Q: What are we predicting for this pair of proteins?
The target, a YkuD domain-containing protein: MKKSLMFFSVLLMASTAIADSFWDHNGSTMRLQDYGNKRVFTYEYPSVKMQKAGVHQGDVLFNGFKKGDKYYGTARVFSKYCDDSLPYKVNGNVYSGPKVVLIGTRDSYSAGCIPNGRKVTDKLVFTYISSE
The starting minibinder, 70 residues long: MKILYSSPNETTILVDEDEGFEILEELYEGKHGNGKYLFESDFDEETEEFIITYRKRTEEDEEEDEDYFN

Co-folded model of the target and the binder:
């Protein structure tokens, strides 16, 4: 009975050993959280530009899922003109390096974060730095 | 591939996962002009299919949005 509990504890420890990783995106350091197929990029160290847009540590840039080498989900843009993030659908791939590249089309905005009826196509590049 | 809607300036299609990624890459980086098309996509996890809407860019479309970024 005690040996079975000890083996169970070892298995649980092994299953919880997945570490977060850190990636560069536009001069910000991003944290990638990996939970099964779920993937979340949060700001670990926002760039000065992102800080001026109101982005703080822990804010979500991307949330979605990974299937094979493919990513699917929601990304966001930020602006000093409003407190809310501005979401849009993205998808992409993992490449050697490793590198994650997401693409998507979003609204363009006027001041006050009001959609202006126009569209912009974004490309987001995340370049691997390290893992915990 | 299934065409769900088509007009002279906009097309909406339903495609499987692999075909969808090929189409999105072509729309973004295709040999007929990088940035020539605007597109939106939505992926359904249950069906593993994309709905993709695309059209040619016009002069009214903005290339970038300086105050909105990530």
């Amino acid at each position: 009975m005690k040996k079975s509990l000890m083996f169970f504890s070892v298995l649980l420890m092994a299953s919880t050993a997945i570490a977060d990783s850190f990636w560069d995106h536009n001069g910000s350091t991003m944290r990638l959280q990996d939970y099964g197929n779920k993937r979340v990029f949060t700001y670990e160290y926002p760039s000065v530009k992102m800080q001026k847009a109101g982005v703080h540590q822990g804010d979500v840039l991307f949330n979605g899922f990974k299937k094979g080498d493919k990513y699917y989900g929601t990304a966001r843009v930020f602006s000093k003109y409003c407190d809310d993030s501005l979401p849009y659908k993205v998808n992409g791939n993992v490449y050697s390096g490793p590198k994650v590249v997401l693409i998507g089309t979003r609204d363009s905005y006027s001041a006050g974060c009001i959609p202006n009826g126009r569209k912009v196509t974004d490309k987001l590049v995340f370049t691997y730095i390290s893992s915990e | 591939m299934k065409i769900l809607y088509s007009s002279p300036n906009e097309t909406t299609i339903l495609v499987d996962e692999d075909e969808g990624f090929e189409i999105l890459e072509e729309l973004y980086e295709g040999k007929h002009g990088n940035g020539k098309y605007l597109f939106e996509s939505d992926f359904d996890e249950e069906t593993e299919e994309f709905i993709i809407t695309y059209r040619k860019r016009t002069e009214e479309d903005e290339e970038e949005d300086e105050d909105y970024f990530n």

A: The binder's first helix and third and fourth strands lie against target strands bearing Y72, N91 and I103, while its tail reaches target F78, R106 and Y109. All structures and changes in binding here are computed, with no measurement to confirm them.

Q: How is the variant with D to W at binder position 65 and D to S at position 67 predicted to fare against the start?

A: It fares worse in the prediction, so the start remains the incumbent, the best design so far. Binder D65 originally forms a salt bridge with target R106 and hydrogen bonds with S108 and Y109, while binder D67 rests against target Y81. Losing that polar anchoring may be responsible, but the variant cannot be placed reliably.

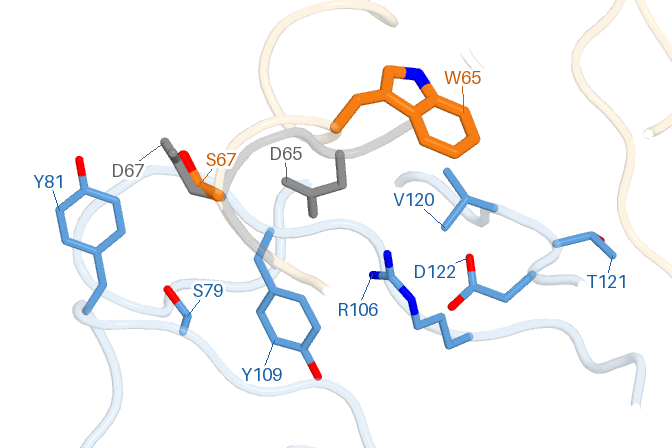
D to W at position 65 and D to S at position 67 near target S79, Y81, R106 and Y109, with old side chains gray, new ones orange and target residues blue. Here and below, any dashes link polar atoms that lie close in one sampled model; the text counts only contacts that most of the models share.

Q: Should Y to E at position 28, E to D at position 29 and F to D at position 50 make the binder stickier in the model?

A: No, it is predicted to be about equally sticky. Binder E28 still meets target I103 and T121, while binder D29 and D50 form salt bridges with target K123 and K70, respectively. These may offset losing the ring at position 50, which lies against target Y72 and N91. The incumbent stays, as it does after any tie.

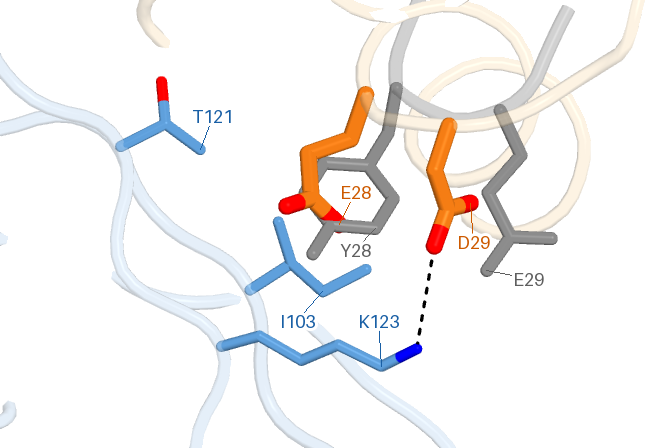
Y to E at position 28 and E to D at position 29, beside target I103, T121 and K123.

Q: Would Y to H at position 28, F to Y at position 39 and Y to F at position 68 be expected to mature affinity?

A: No, computed affinity stays flat. Binder H28 keeps target I103 and T121, which position 39 trades for G104. Binder F68 loses the hydrogen bonds to the backbone of target S110 and C113 but stays nestled against L86 and Y109, suggesting that the ring matters more than the hydroxyl.

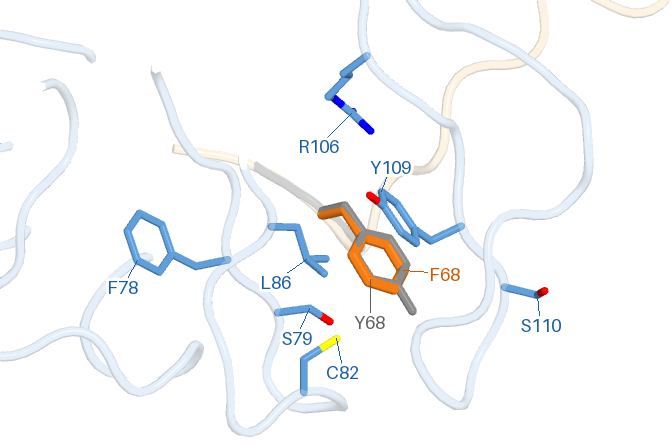
Y to F at position 68, among target S79, L86, Y109 and S110.

Q: Do Y to W at position 28, S to G at position 41 and E to V at position 63 strengthen the modelled hold?

A: No, predicted binding stays roughly where it was. Binder W28 exchanges target I103 for D122, binder G41 drops a hydrogen bond to target N91, and position 63 loses only a glancing contact. Elsewhere, salt bridges to target K67 and K119 disappear, perhaps balanced by a new backbone hydrogen bond to T121.

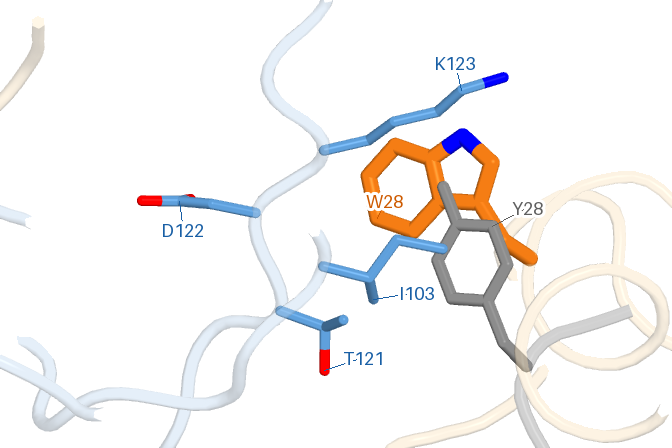
Y to W at position 28, beside target I103, T121, D122 and K123.

Q: How does the variant with S to E at position 6 and P to E at position 8 stack up on predicted binding?

A: It is modelled as roughly level with the incumbent. Neither position has a lasting contact with the target, before or after.

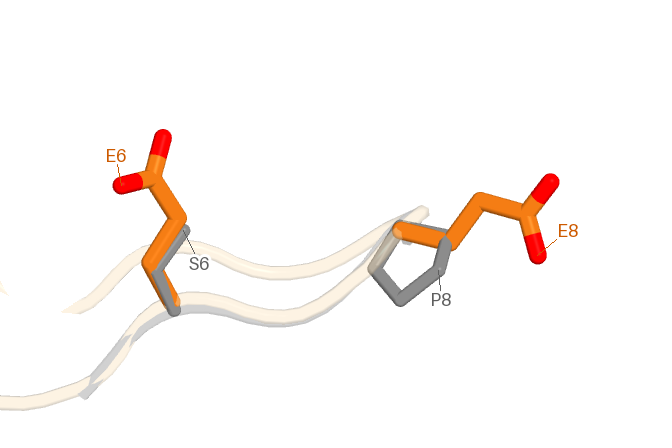
S to E at position 6 and P to E at position 8, with the old binder overlaid on the new pose and no target residue nearby.

Q: With S to Y at position 41 and N to Q at position 70, is the variant expected to bind more tightly?

A: No, about as tightly, by prediction. Binder Y41 spreads across target Y72, K89, V90 and N91. The longer amide of binder Q70 keeps a hydrogen bond to target H25 but loses those to Y88 and R76. A gain and a loss may be cancelling.

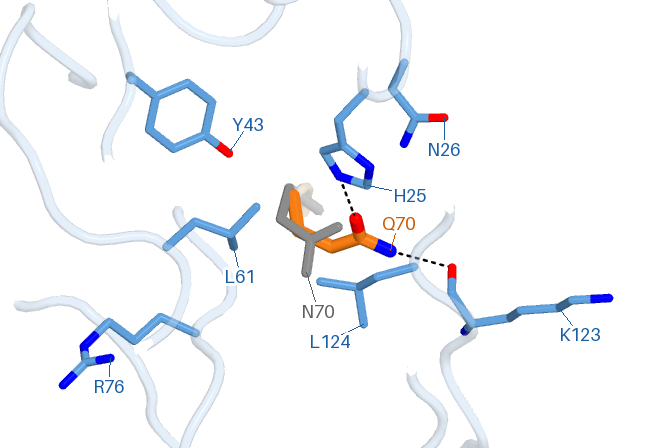
N to Q at position 70, near target H25, N26, R76 and L124.

Q: How does the variant with Y to F at position 28 and D to E at position 67 fare in the model?

A: It fares about equally. Binder F28 retains target I103, T121 and K123 without a hydroxyl. Binder E67 still touches target Y81 and bonds to S79 through its own backbone, which a longer side chain need not disturb.

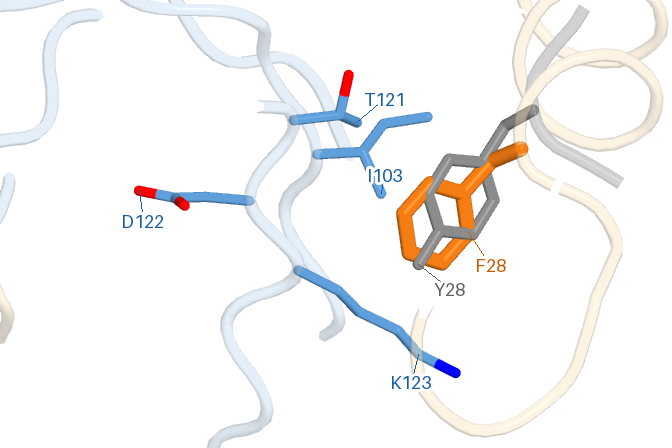
Y to F at position 28, beside target I103, T121 and K123.

Q: Are F to N at position 21 and E to Y at position 60 predicted to make the binder stickier?

A: Yes, stickier in the model, and both enter the incumbent. Binder F21 lies across target K70, Y72, N91 and G92; its replacement keeps K70 and hydrogen bonds to Y72. Position 60 loses a backbone hydrogen bond to target R118, while binder E45 gains a hydrogen bond to target N37. An amide may suit the polar surface around position 21, but neither mutation is tested alone.

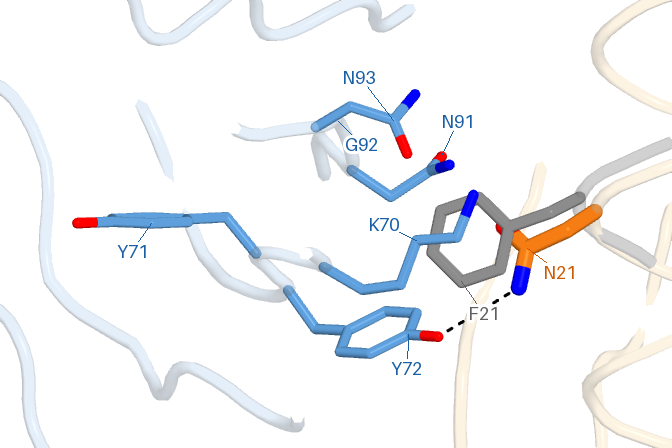
F to N at position 21, near target K70, Y72, N91 and N93.

Q: Would F to Y at position 43 and Y to Q at position 60 count as affinity-maturing in the prediction?

A: No, they erode predicted affinity and are dropped. Binder Y43 still meets target F65 and Y72, and position 60 still grazes target R118. Binder E17 stops leaning on target Y72, but the contacts otherwise explain little.

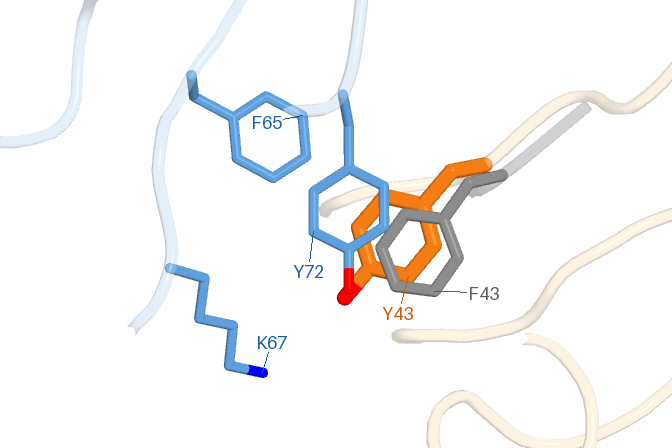
F to Y at position 43, beside target F65, K67 and Y72.

Q: Do D to S at position 42 and F to Y at position 69 strengthen the computed hold?

A: No, predicted binding is about unchanged. Binder D42 only brushes target K89 in the incumbent, so serine has little to lose. Binder Y69 gives up target A53 but keeps K49, M50 and the backbone pairing with F78.

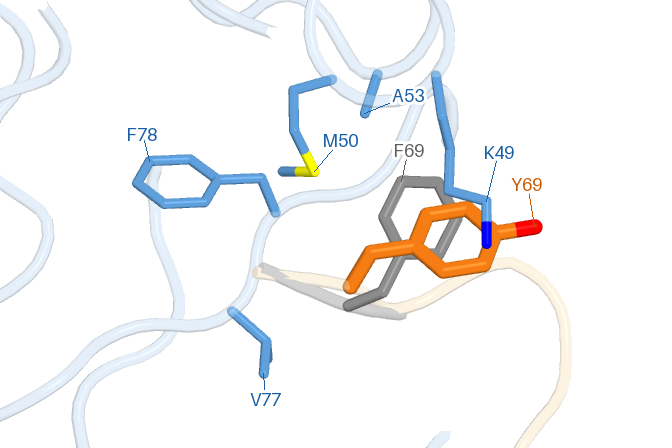
F to Y at position 69, beside target K49, M50, A53 and F78.

Q: How do F to L at position 43 and D to P at position 61 stack up against the incumbent in the model?

A: Behind it on predicted binding, so neither is kept. Binder L43 keeps target Y72 but exchanges F65 for N91, and position 61 loses a faint contact with target K119. A salt bridge to target K67 gives way to one with K70. The missing ring or proline's constraint on the loop could be responsible.

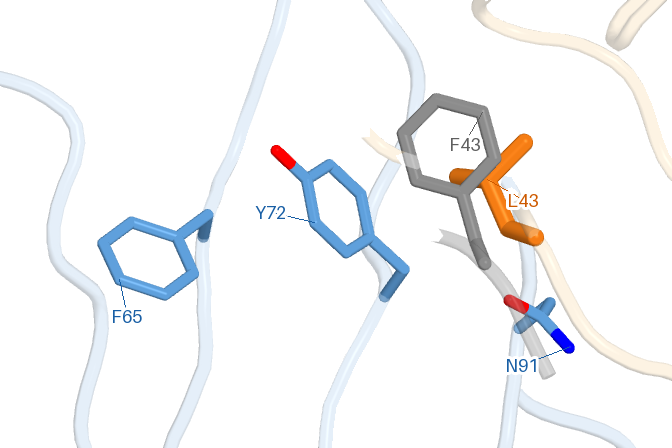
F to L at position 43, near target F65, Y72 and N91.

Q: With L to R at position 24 and E to V at position 40, is the variant expected to bind more tightly?

A: Yes, far more tightly by prediction, and it becomes the incumbent. Binder L24 hardly reaches target N91, whereas arginine hydrogen bonds to its side chain and to the backbones of target N91 and I103. Binder V40 keeps target T105 but loses the salt bridge to K119. Arginine's reach and hydrogen bond donors plausibly drive the gain, though valine's share is unknown.

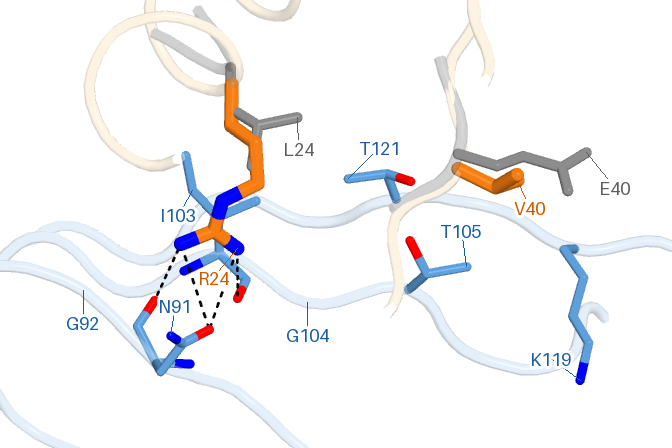
L to R at position 24 and E to V at position 40 near target N91, I103, T105 and K119, with the old binder overlaid on the new pose.

Q: How is the variant with F to E at position 50 and D to E at position 67 predicted to fare?

A: It fares far worse in the model, and the incumbent stays. Binder E67 keeps its contacts, as before. Binder E50 leaves target N91 for a salt bridge with K70; that lysine now sits close to the like charge of binder R24, and binder E17 loses target K70 and Y72. Since an earlier variant tolerates aspartate at position 50, the trouble may lie in this rearranged network rather than in acidity itself.

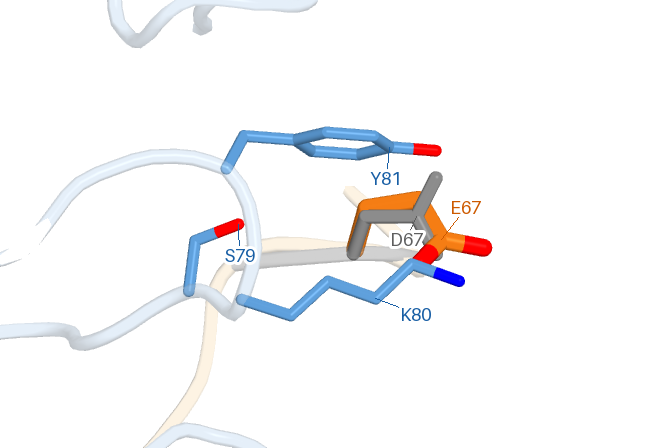
D to E at position 67, beside target S79, K80 and Y81.

Q: Are E to I at position 17, R to E at position 24 and Y to F at position 68 expected to make it stickier?

A: No, it is predicted to be far less sticky, and none is kept. Binder I17 cannot hydrogen bond to target Y72 through its side chain. Binder E24 pairs with target K70 but loses the bonds to the N91 and I103 backbones. Position 68 again loses its hydroxyl bonds, a change tolerated earlier, so suspicion falls on the other two mutations.

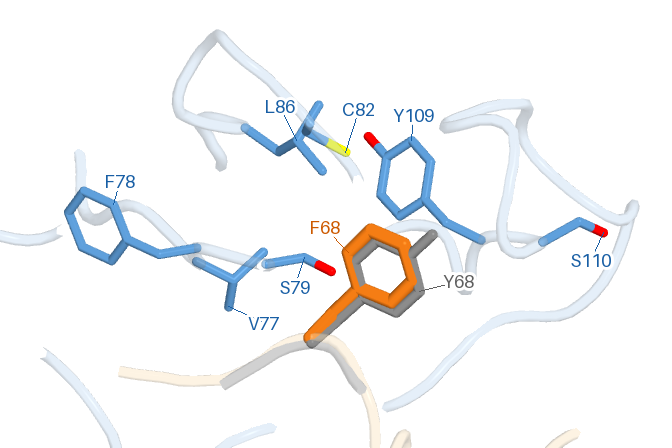
Y to F at position 68, among target V77, S79, L86, Y109 and S110.

Q: Would E to D at position 29, H to F at position 32 and N to D at position 34 mature the computed affinity?

A: Yes, they mature predicted affinity, and all are carried forward. Position 29 keeps its salt bridge to target K123, while positions 32 and 34 make no steady contact either way. Binder E64 gains a salt bridge to target R118 as binder E25 loses one to target K123. The contacts offer no clear cause.

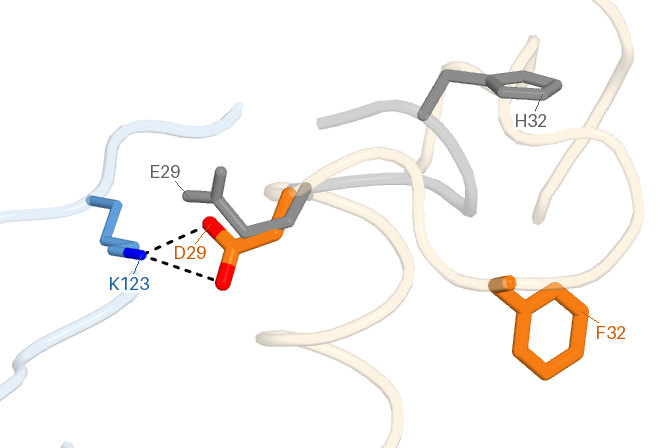
E to D at position 29 and H to F at position 32, with target K123.

Q: Do Y to E at position 28 and F to S at position 69 strengthen the modelled hold?

A: No, predicted binding gets much weaker, and the incumbent stays. Binder S69 keeps the backbone pairing with target F78 but loses K49, M50 and A53. Position 28 moves from target D122 and K123 to I103, and the whole binder shifts. Earlier variants tolerate binder E28 and Y69, so losing the ring at position 69 is the likelier cause.

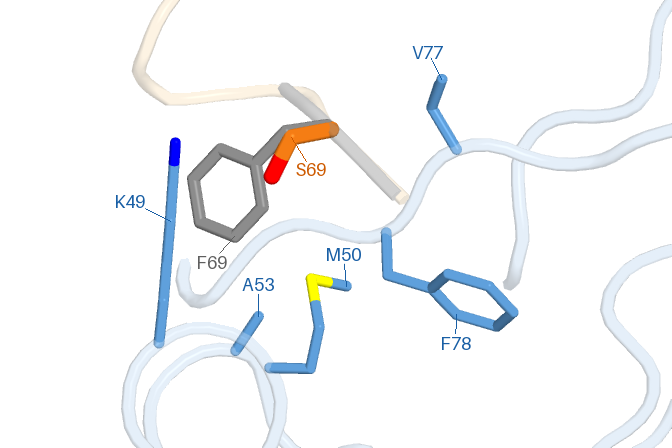
F to S at position 69, beside target K49, M50, A53 and F78.

Q: Which design comes out best overall?

A: The one carrying binder N21, R24, D29, F32, D34, V40 and Y60. It is predicted to bind far better than the start, with a confidently modelled interface. Its sequence is: MKILYSSPNETTILVDEDEGNEIREELYDGKFGDGKYLFVSDFDEETEEFIITYRKRTEYDEEEDEDYFN

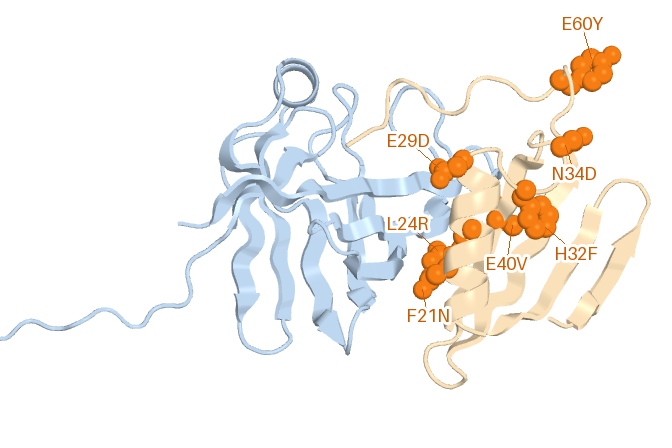
The whole final complex, with the target pale blue, the binder pale orange and side chains that differ from the start as orange spheres.

Q: What does this target want from a binder?

A: The predictions favor polar side chains along the binder's first helix: R24 reaching the backbone of target N91 and I103, N21 bonding to target N93, E17 bonding to target Y72, and acids at positions 18 and 29 facing target K70 and K123. They favor keeping phenylalanine at binder positions 43 and 50 and, in the tail, aromatic rings at 68 and 69, with D65 against target R106.

Binder position 28 accepts varied side chains, and position 67 appears to take either acid. The predictions argue against reversing the charge at 24, putting glutamate at 50 alongside binder R24, shrinking 69 or removing the acids at 65 and 67 together. Because the mutations come in groups, each single-position preference remains an inference.